# Mutating a nanobody against a PqqD family protein

The target was a PqqD family protein from Bacillota, possibly a single domain of it. Its site combined an exposed strand, the loop before it, and a neighbouring helix bearing aromatic and charged side chains.

Target sequence: MVRKFRANPDFLLREVAGEAVLIPIGEAGVFENSVISLNDTCCFLWKLFQTPRTIEDVIAEAKKEYSDPDGVMEQGIYSFIRDYLKYGLLLEEE

Starting nanobody: DVQLVESGGGLVQPGGSLRLSCAASGFTFSDYAAGWFRQAPGKEREFIGAIAPSGNFTYYAVSEKGRFTISRDNSKNTLYLQMNSLRPEDTAVYYCAAWRTRRLYFREEKAKYWGQGTLVTVSS

In silico complex, binder last:
């Protein structure tokens, strides 16, 4: 079966004054008065994961929006998924 | 031999800017989250923020958001802290730290590696 991932709903995206942040809510919000800052590329990826997606789906969508002159887009997406899974920002579908 | 070495501290006037660097060696820096603390005289050490191993997000204490920016360059094994609009209350020793933890709450007792600190003095 192909693995799918989705954004953890306990983190809300807010975009204010050109800045993208995740706000922890529910169980994620009980521990700290903290915010998570995302750059534009990571904000784009976060929005794609609002529905369950395979890695291949996300790579295909990113290629529609960004050129990849340095050949690093796929590795960047793998790193995003790895880090965001590690810290609980992404969830793997059962 | 593992090292985290801060640099860029010094005396700066209120309203000024300063960029701190933290050079990492002796371990795979890109596997670690990295971040900054500071300790003002007579006060407890205070968390500023941390950046994910690949730089894909930055976690800030709310009180520090807006004036301070954390970044990293894994090709240079270096963590940065850009400080703008400095005030006398920002006077402190600034420390870098690295974590291998899976927790978004970057506790100082969970940091695996520490720098020795660099002094920032903000004074007119």
């Amino acid at each position: 079966m192909v693995r799918k991932f989705r954004a953890n709903p306990d983190f809300l995206l807010r975009e204010v004054a050109g800045e993208a942040v995740l706000i922890p809510i529910g169980e994620a919000g009980v521990f700290e008065n903290s915010v998570i800052s995302l750059n534009d590329t990571c904000c784009f990826l976060w929005k794609l994961f609002q529905t369950p997606r395979t890695i291949e789906d996300v790579i295909a969508e990113a290629k529609k929006e960004y050129s990849d002159p340095d050949g690093v887009m796929e590795q960047g997406i793998y790193s995003f998924i790895r880090d965001y899974l590690k810290y609980g920002l992404l969830l793997e579908e059962e | 031999d593992v090292q985290l070495v801060e640099s860029g501290g010094g005396l700066v006037q209120p309203g000024g800017s300063l960029r701190l660097s933290c050079a990492a060696s002796g371990f795979t820096f890109s596997d670690y989250a990295a971040g900054w603390f500071r300790q003002a005289p007579g006060k407890e050490r205070e968390f500023i923020g941390a950046i994910a191993p690949s730089g894909n997000f930055t976690y800030y204490a709310v009180s520090e958001k807006g004036r301070f920016t954390i970044s990293r360059d894994n090709s240079k094994n270096t963590l940065y802290l850009q400080m703008n609009s400095l005030r006398p209350e920002d006077t402190a020793v600034y420390y870098c730290a690295a974590w291998r933890t899976r927790r978004l709450y970057f506790r100082e007792e969970k940091a695996k590696y520490w720098g020795q600190g660099t002094l920032v003095t903000v004074s007119s």

Every structure and binding effect described here was computed, not measured. Numbering runs sequentially along each chain, without an antibody scheme.

Initially, binder T58 and Y60 paired their backbones with target S37 and V35, while CDR2 and CDR3 met around target Y87. Each mutant was compared with the parent sequence, the best design at that point.

## T58→I, R102→A

This pair was predicted to be advantageous and entered the parent sequence. In CDR2, I58 kept the backbone hydrogen bond to target S37; like threonine, isoleucine is β-branched and suits a strand. In CDR3, A102 rested against target K86 and Y87, where arginine had packed only against K86. Binder L104 gained target I36, although binder S54 and T101 each lost a backbone hydrogen bond. Neither mutation could be credited alone.

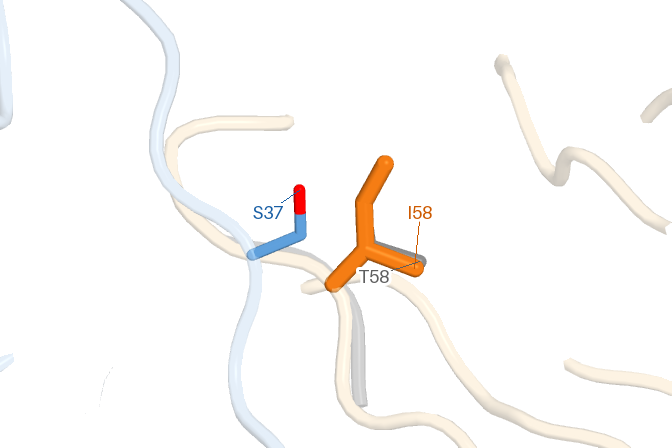
T58→I beside target S37, with the old side chain gray, the new one orange and target residues blue. The close-ups each come from a single predicted structure, whose polar contacts are dashed; the text follows the consensus of the predictions, so the two can differ.

## A52→V, Y59→W

The modelled interface deteriorated sharply. Both CDR2 residues gained packing, V52 against target Y87 and W59 against target P24 and F31. However, the tyrosine's hydrogen bond to target S34 disappeared, as did binder N56's packing against target D83 and Y84. The added bulk may have displaced the loop.

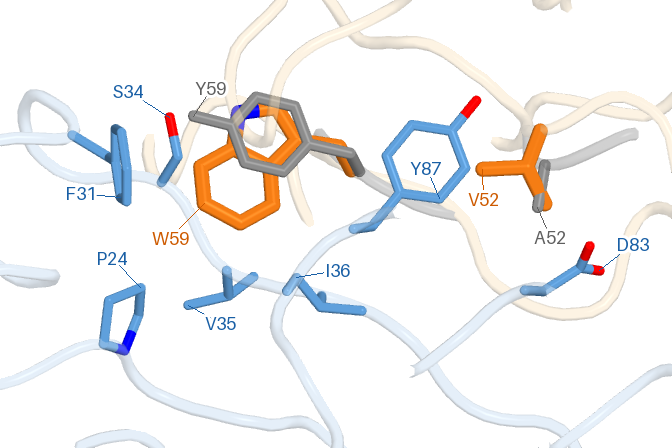
Y59→W and A52→V with target P24, F31, S34 and Y87.

## A52→R, F57→M

This CDR2 mutant ranked far worse. R52 reached target Y87, while M57 exchanged target I36 for D83. Binder P53 lost target Y87, and binder N56 lost its backbone hydrogen bond to target Y84. Crowding by arginine or removal of the rigid ring could have been responsible.

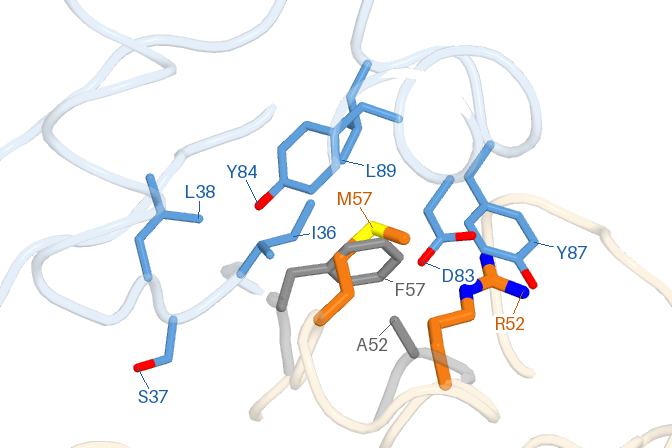
F57→M and A52→R with target I36, D83, Y84 and Y87.

## N56→D, F57→L, I58→F, R103→I

These mutations were predicted to be severely damaging, and no reliable binding arrangement emerged. Binder N56 had hydrogen-bonded to target D83, so aspartate plausibly introduced charge repulsion. Leucine may also have underfilled binder F57's space among target I36, Y84, Y87 and L89.

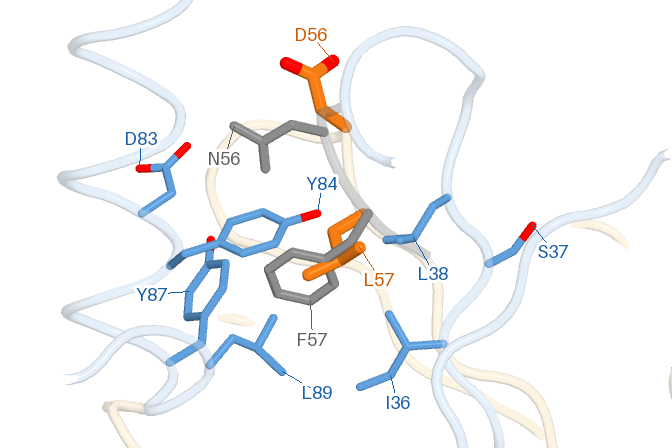
F57→L and N56→D with target I36, D83, Y84 and L89.

## P53→G, I58→F, R103→K, F106→L

The mutant ranked far worse, with its placement uncertain. Binder P53 in CDR2 and F106 in CDR3 had both rested against target Y87. A flexible glycine and a smaller leucine may have loosened that enclosure.

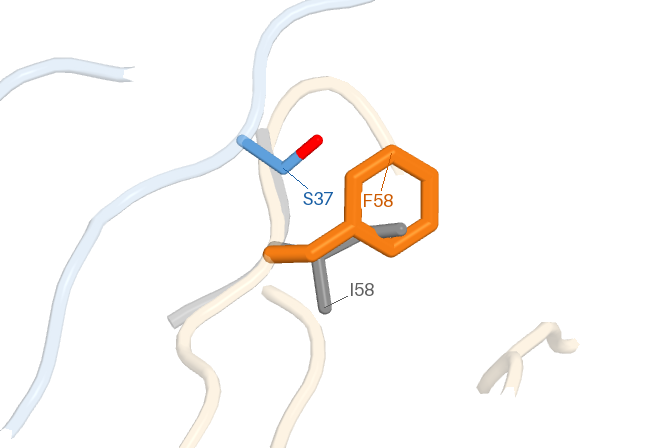
I58→F beside target S37.

## A33→W, N56→A

This pair was expected to reduce affinity greatly, and the complex could not be modelled with confidence. Alanine lacked the amide that binder N56 had offered target D83. In CDR1, A33 had only grazed target Y87, and there may have been no room for tryptophan.

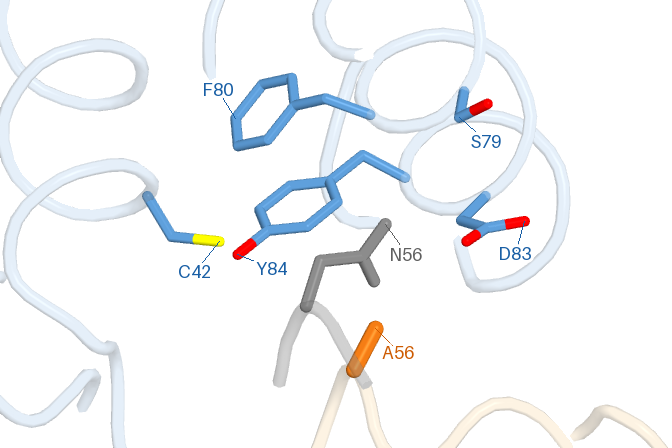
N56→A with target S79, D83 and Y84.

## I58→M, F106→L

Although both mutations stayed hydrophobic, they were predicted to be highly damaging. No dependable pose was found. Methionine could in principle have kept the backbone bond to target S37, so its lack of β-branching, or the loss of binder F106's ring against target Y87, may have mattered more.

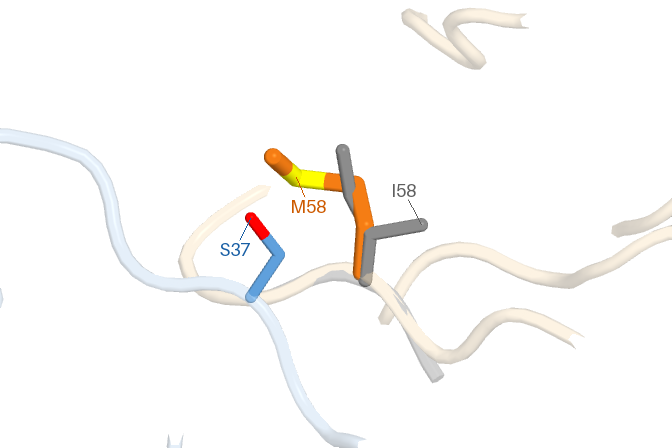
I58→M beside target S37.

## S54→L, Y105→T

The modelled interaction became much weaker, and its geometry doubtful. S54 in CDR2 had hydrogen-bonded to target D83, and Y105 in CDR3 to the backbone of target A28. Leucine offered no hydroxyl, and threonine's probably fell short.

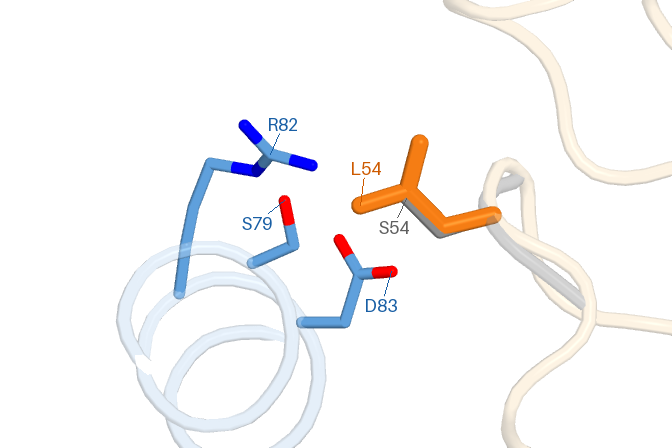
S54→L, overlaid on the parent pose, with target S79, R82 and D83.

## F57→S, Y59→T, R103→I, Y105→I

This combination ranked far worse and gave no convincing complex. It removed aromatic rings from both CDR2 and CDR3. Small polar residues at binder positions 57 and 59 presumably could not cover the hydrophobic surface around target I36.

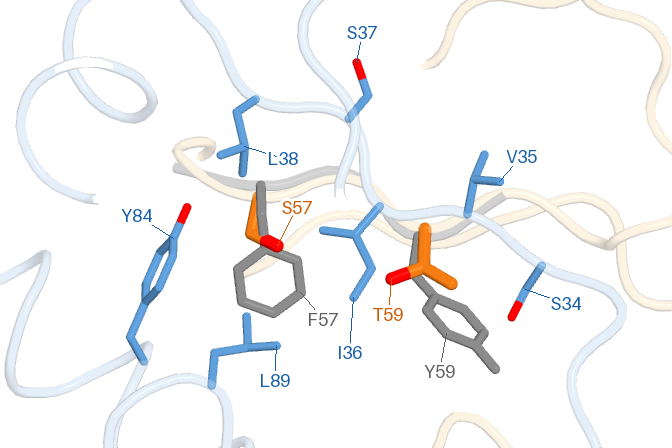
F57→S and Y59→T, overlaid on the parent pose, with target S34, I36, Y84 and L89.

## F57→Y, Y59→G

Predicted affinity fell steeply, leaving the binding mode unresolved. Glycine removed the CDR2 side chain that had lain against target S34 and I36. Tyrosine at binder position 57 kept a ring but may have buried a hydroxyl without a partner.

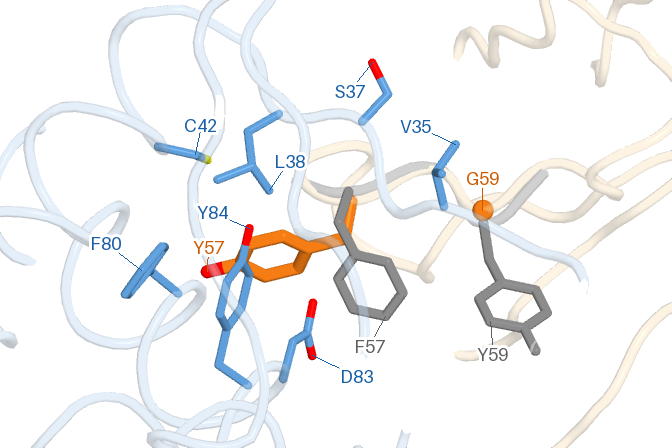
F57→Y and Y59→G, overlaid on the parent pose, with target V35, S37, L38 and Y84.

## Y59→S, A102→F, R103→L, L104→Y

The modelled interface deteriorated markedly. Binder L104 had contacted target F11, I36 and Y87, whereas Y104 only brushed target V30. Its CDR3 neighbours F102 and L103 scarcely reached target K86, and binder S59 traded target S34 and I36 for F31. The larger CDR3 rings may not have fitted the original arrangement.

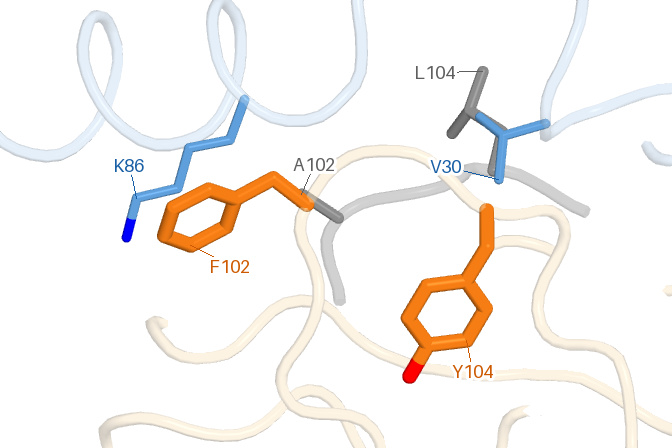
L104→Y and A102→F with target V30 and K86, the parent overlaid on the mutant's pose.

## S54→T, R103→F

This mutant ranked far worse and could not be placed reliably. Threonine retained a hydroxyl for target D83, and binder R103 had made little contact with target Y87, so the earlier contacts did not readily explain the result.

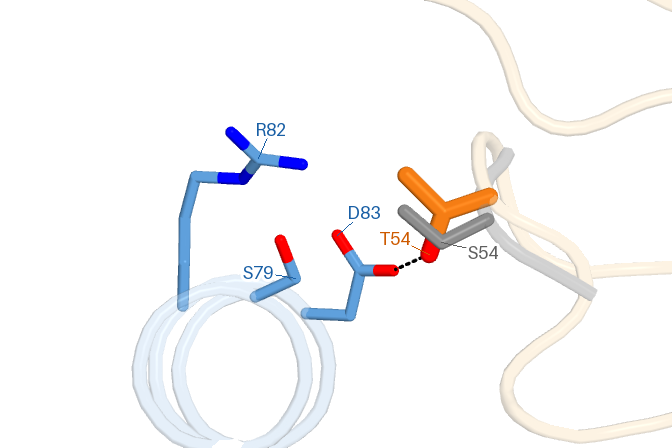
S54→T with target S79, R82 and D83.

## I58→V, W99→G, A102→P, R103→G

The set was predicted to be strongly damaging, with no trustworthy pose. Binder W99 had lacked a steady target contact, while binder A102 had lain against target K86 and Y87. Introducing two glycines and a proline may have reshaped CDR3.

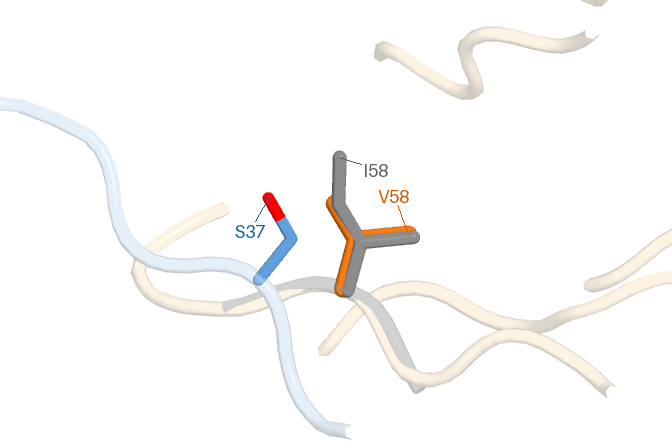
I58→V beside target S37.

## N56→I, Y59→S

These CDR2 mutations made the modelled interaction much weaker. I56 still touched target D83 and Y84 but hydrogen-bonded to neither, and S59 only skimmed target S34, V35 and I36. Binder F57 also lost target Y84, and binder F106 lost target Y87, suggesting a wider loosening.

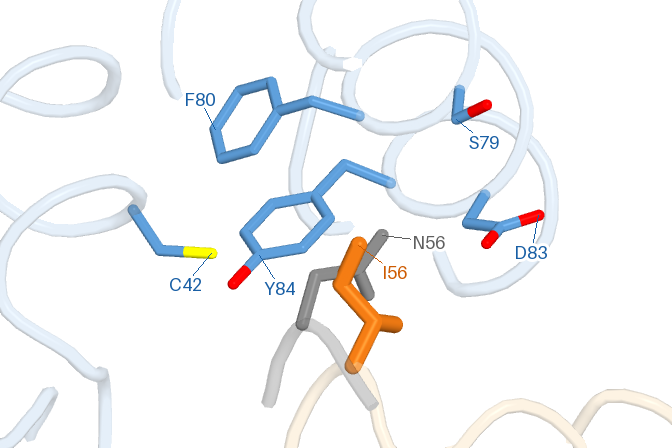
N56→I with target C42, F80, D83 and Y84.

## N56→V, I58→N

This pair ranked worse, though less drastically. Binder V56 lost the hydrogen bond to target D83 but kept its backbone bond to target Y84 and added packing against target C42 and F80, perhaps partly compensating. Binder N58 preserved the pairing with target S37, while binder A102 lost target Y87.

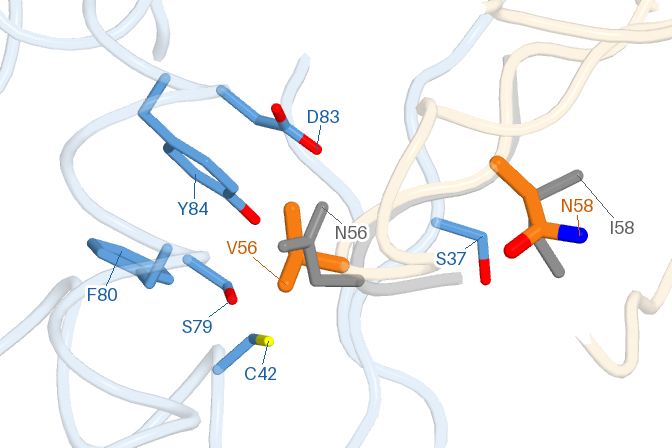
N56→V and I58→N with target S37, C42, F80, D83 and Y84.

## N56→P, F57→I, Y59→A, R103→N

The modelled interface deteriorated severely, and no credible arrangement was found. Proline cannot donate hydrogen bonds, so it was unlikely to reproduce binder N56's links to target D83 and Y84. Losing the rings of binder F57 and Y59 may also have uncovered target I36.

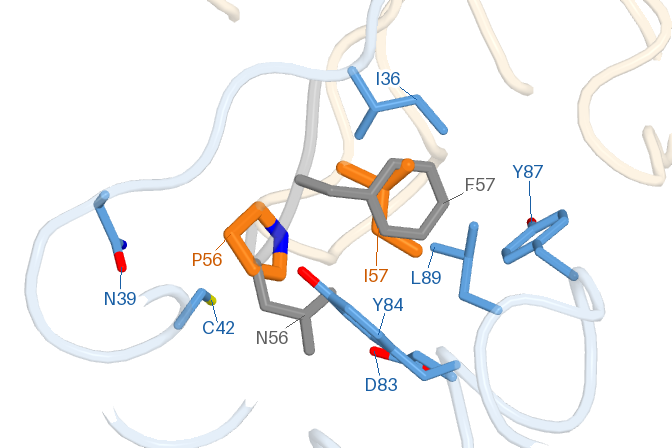
F57→I and N56→P with target I36, D83, Y84 and Y87.

## A34→M, W99→Y, T101→V, R103→G

These mutations were expected to enhance affinity, and all four entered the parent sequence. Where binder R103 had grazed target Y87, G103 formed a backbone-to-backbone hydrogen bond with target K86, possibly because glycine permits unusual backbone angles. M34 in CDR1 and Y99 in CDR3 made no steady target contact, and binder V101 made only light ones.

Elsewhere, binder F47 and Y59 gained contacts with target F31, and binder S54 regained its backbone bond to target D83. Binder A102 lost its packing, and binder L104 lost target I36. R103→G had also appeared in a much poorer mutant, so it could not be credited alone.

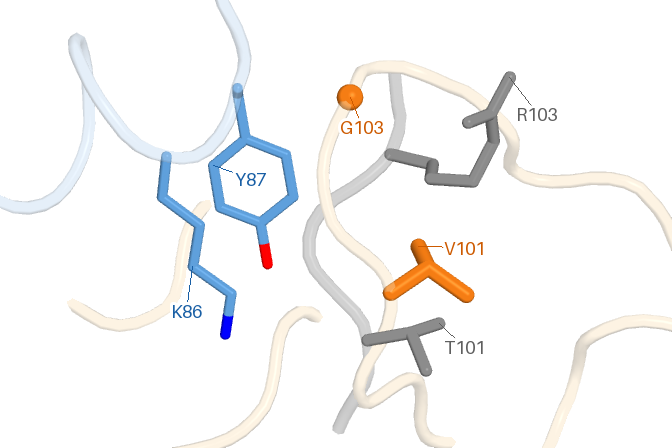
R103→G and T101→V with target K86 and Y87.

## A33→Q, N56→Y, F57→R, L104→K

This mutant ranked far worse, and its pose was uncertain. Binder F57 had sat among target I36, Y84, Y87 and L89, and binder L104 against target F11 and Y87. Positive charges were probably costly in those largely nonpolar surroundings, and tyrosine may have been too large to keep binder N56's hydrogen bonds to target S79 and D83.

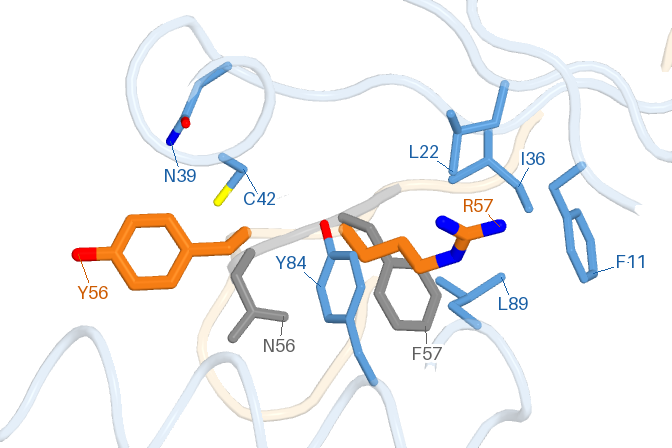
N56→Y and F57→R, overlaid on the parent pose, with target F11, I36, Y84 and L89.

## The resulting design

The best design carried T58→I and R102→A together with A34→M, W99→Y, T101→V and R103→G. It ranked far better than the starting nanobody, and its interface was predicted with confidence.

Final nanobody: DVQLVESGGGLVQPGGSLRLSCAASGFTFSDYAMGWFRQAPGKEREFIGAIAPSGNFIYYAVSEKGRFTISRDNSKNTLYLQMNSLRPEDTAVYYCAAYRVAGLYFREEKAKYWGQGTLVTVSS

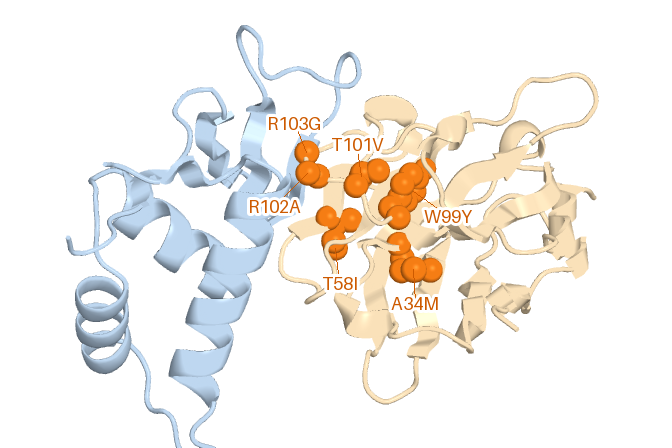
The final complex, with the target pale blue, the binder pale orange and side chains that differ from the start as orange spheres.

## What the target wanted from a binder

The predictions favored backbone pairing of binder positions 58 and 60 with target S37 and V35, with β-branched isoleucine at 58 in the best design. Beside that pairing, they favored phenylalanine at binder 57 for the pocket of target I36, Y84, Y87 and L89, and tyrosine at binder 59 for both packing and hydrogen bonding near target F31 and S34. The small, neutral, polar side chains of binder S54 and N56 suited target D83. Nonpolar binder A33, P53, L104 and F106 surrounded target Y87, while glycine at binder 103, in the final loop context, reached the backbone of target K86.

Changes to avoid were extra bulk at binder positions 33 and 52, loss of the amide at 56, charges at 57 or 104, and replacement of the rings at 57, 59 and 106. Every mutant combined several mutations, so these preferences remained inferences about the individual positions.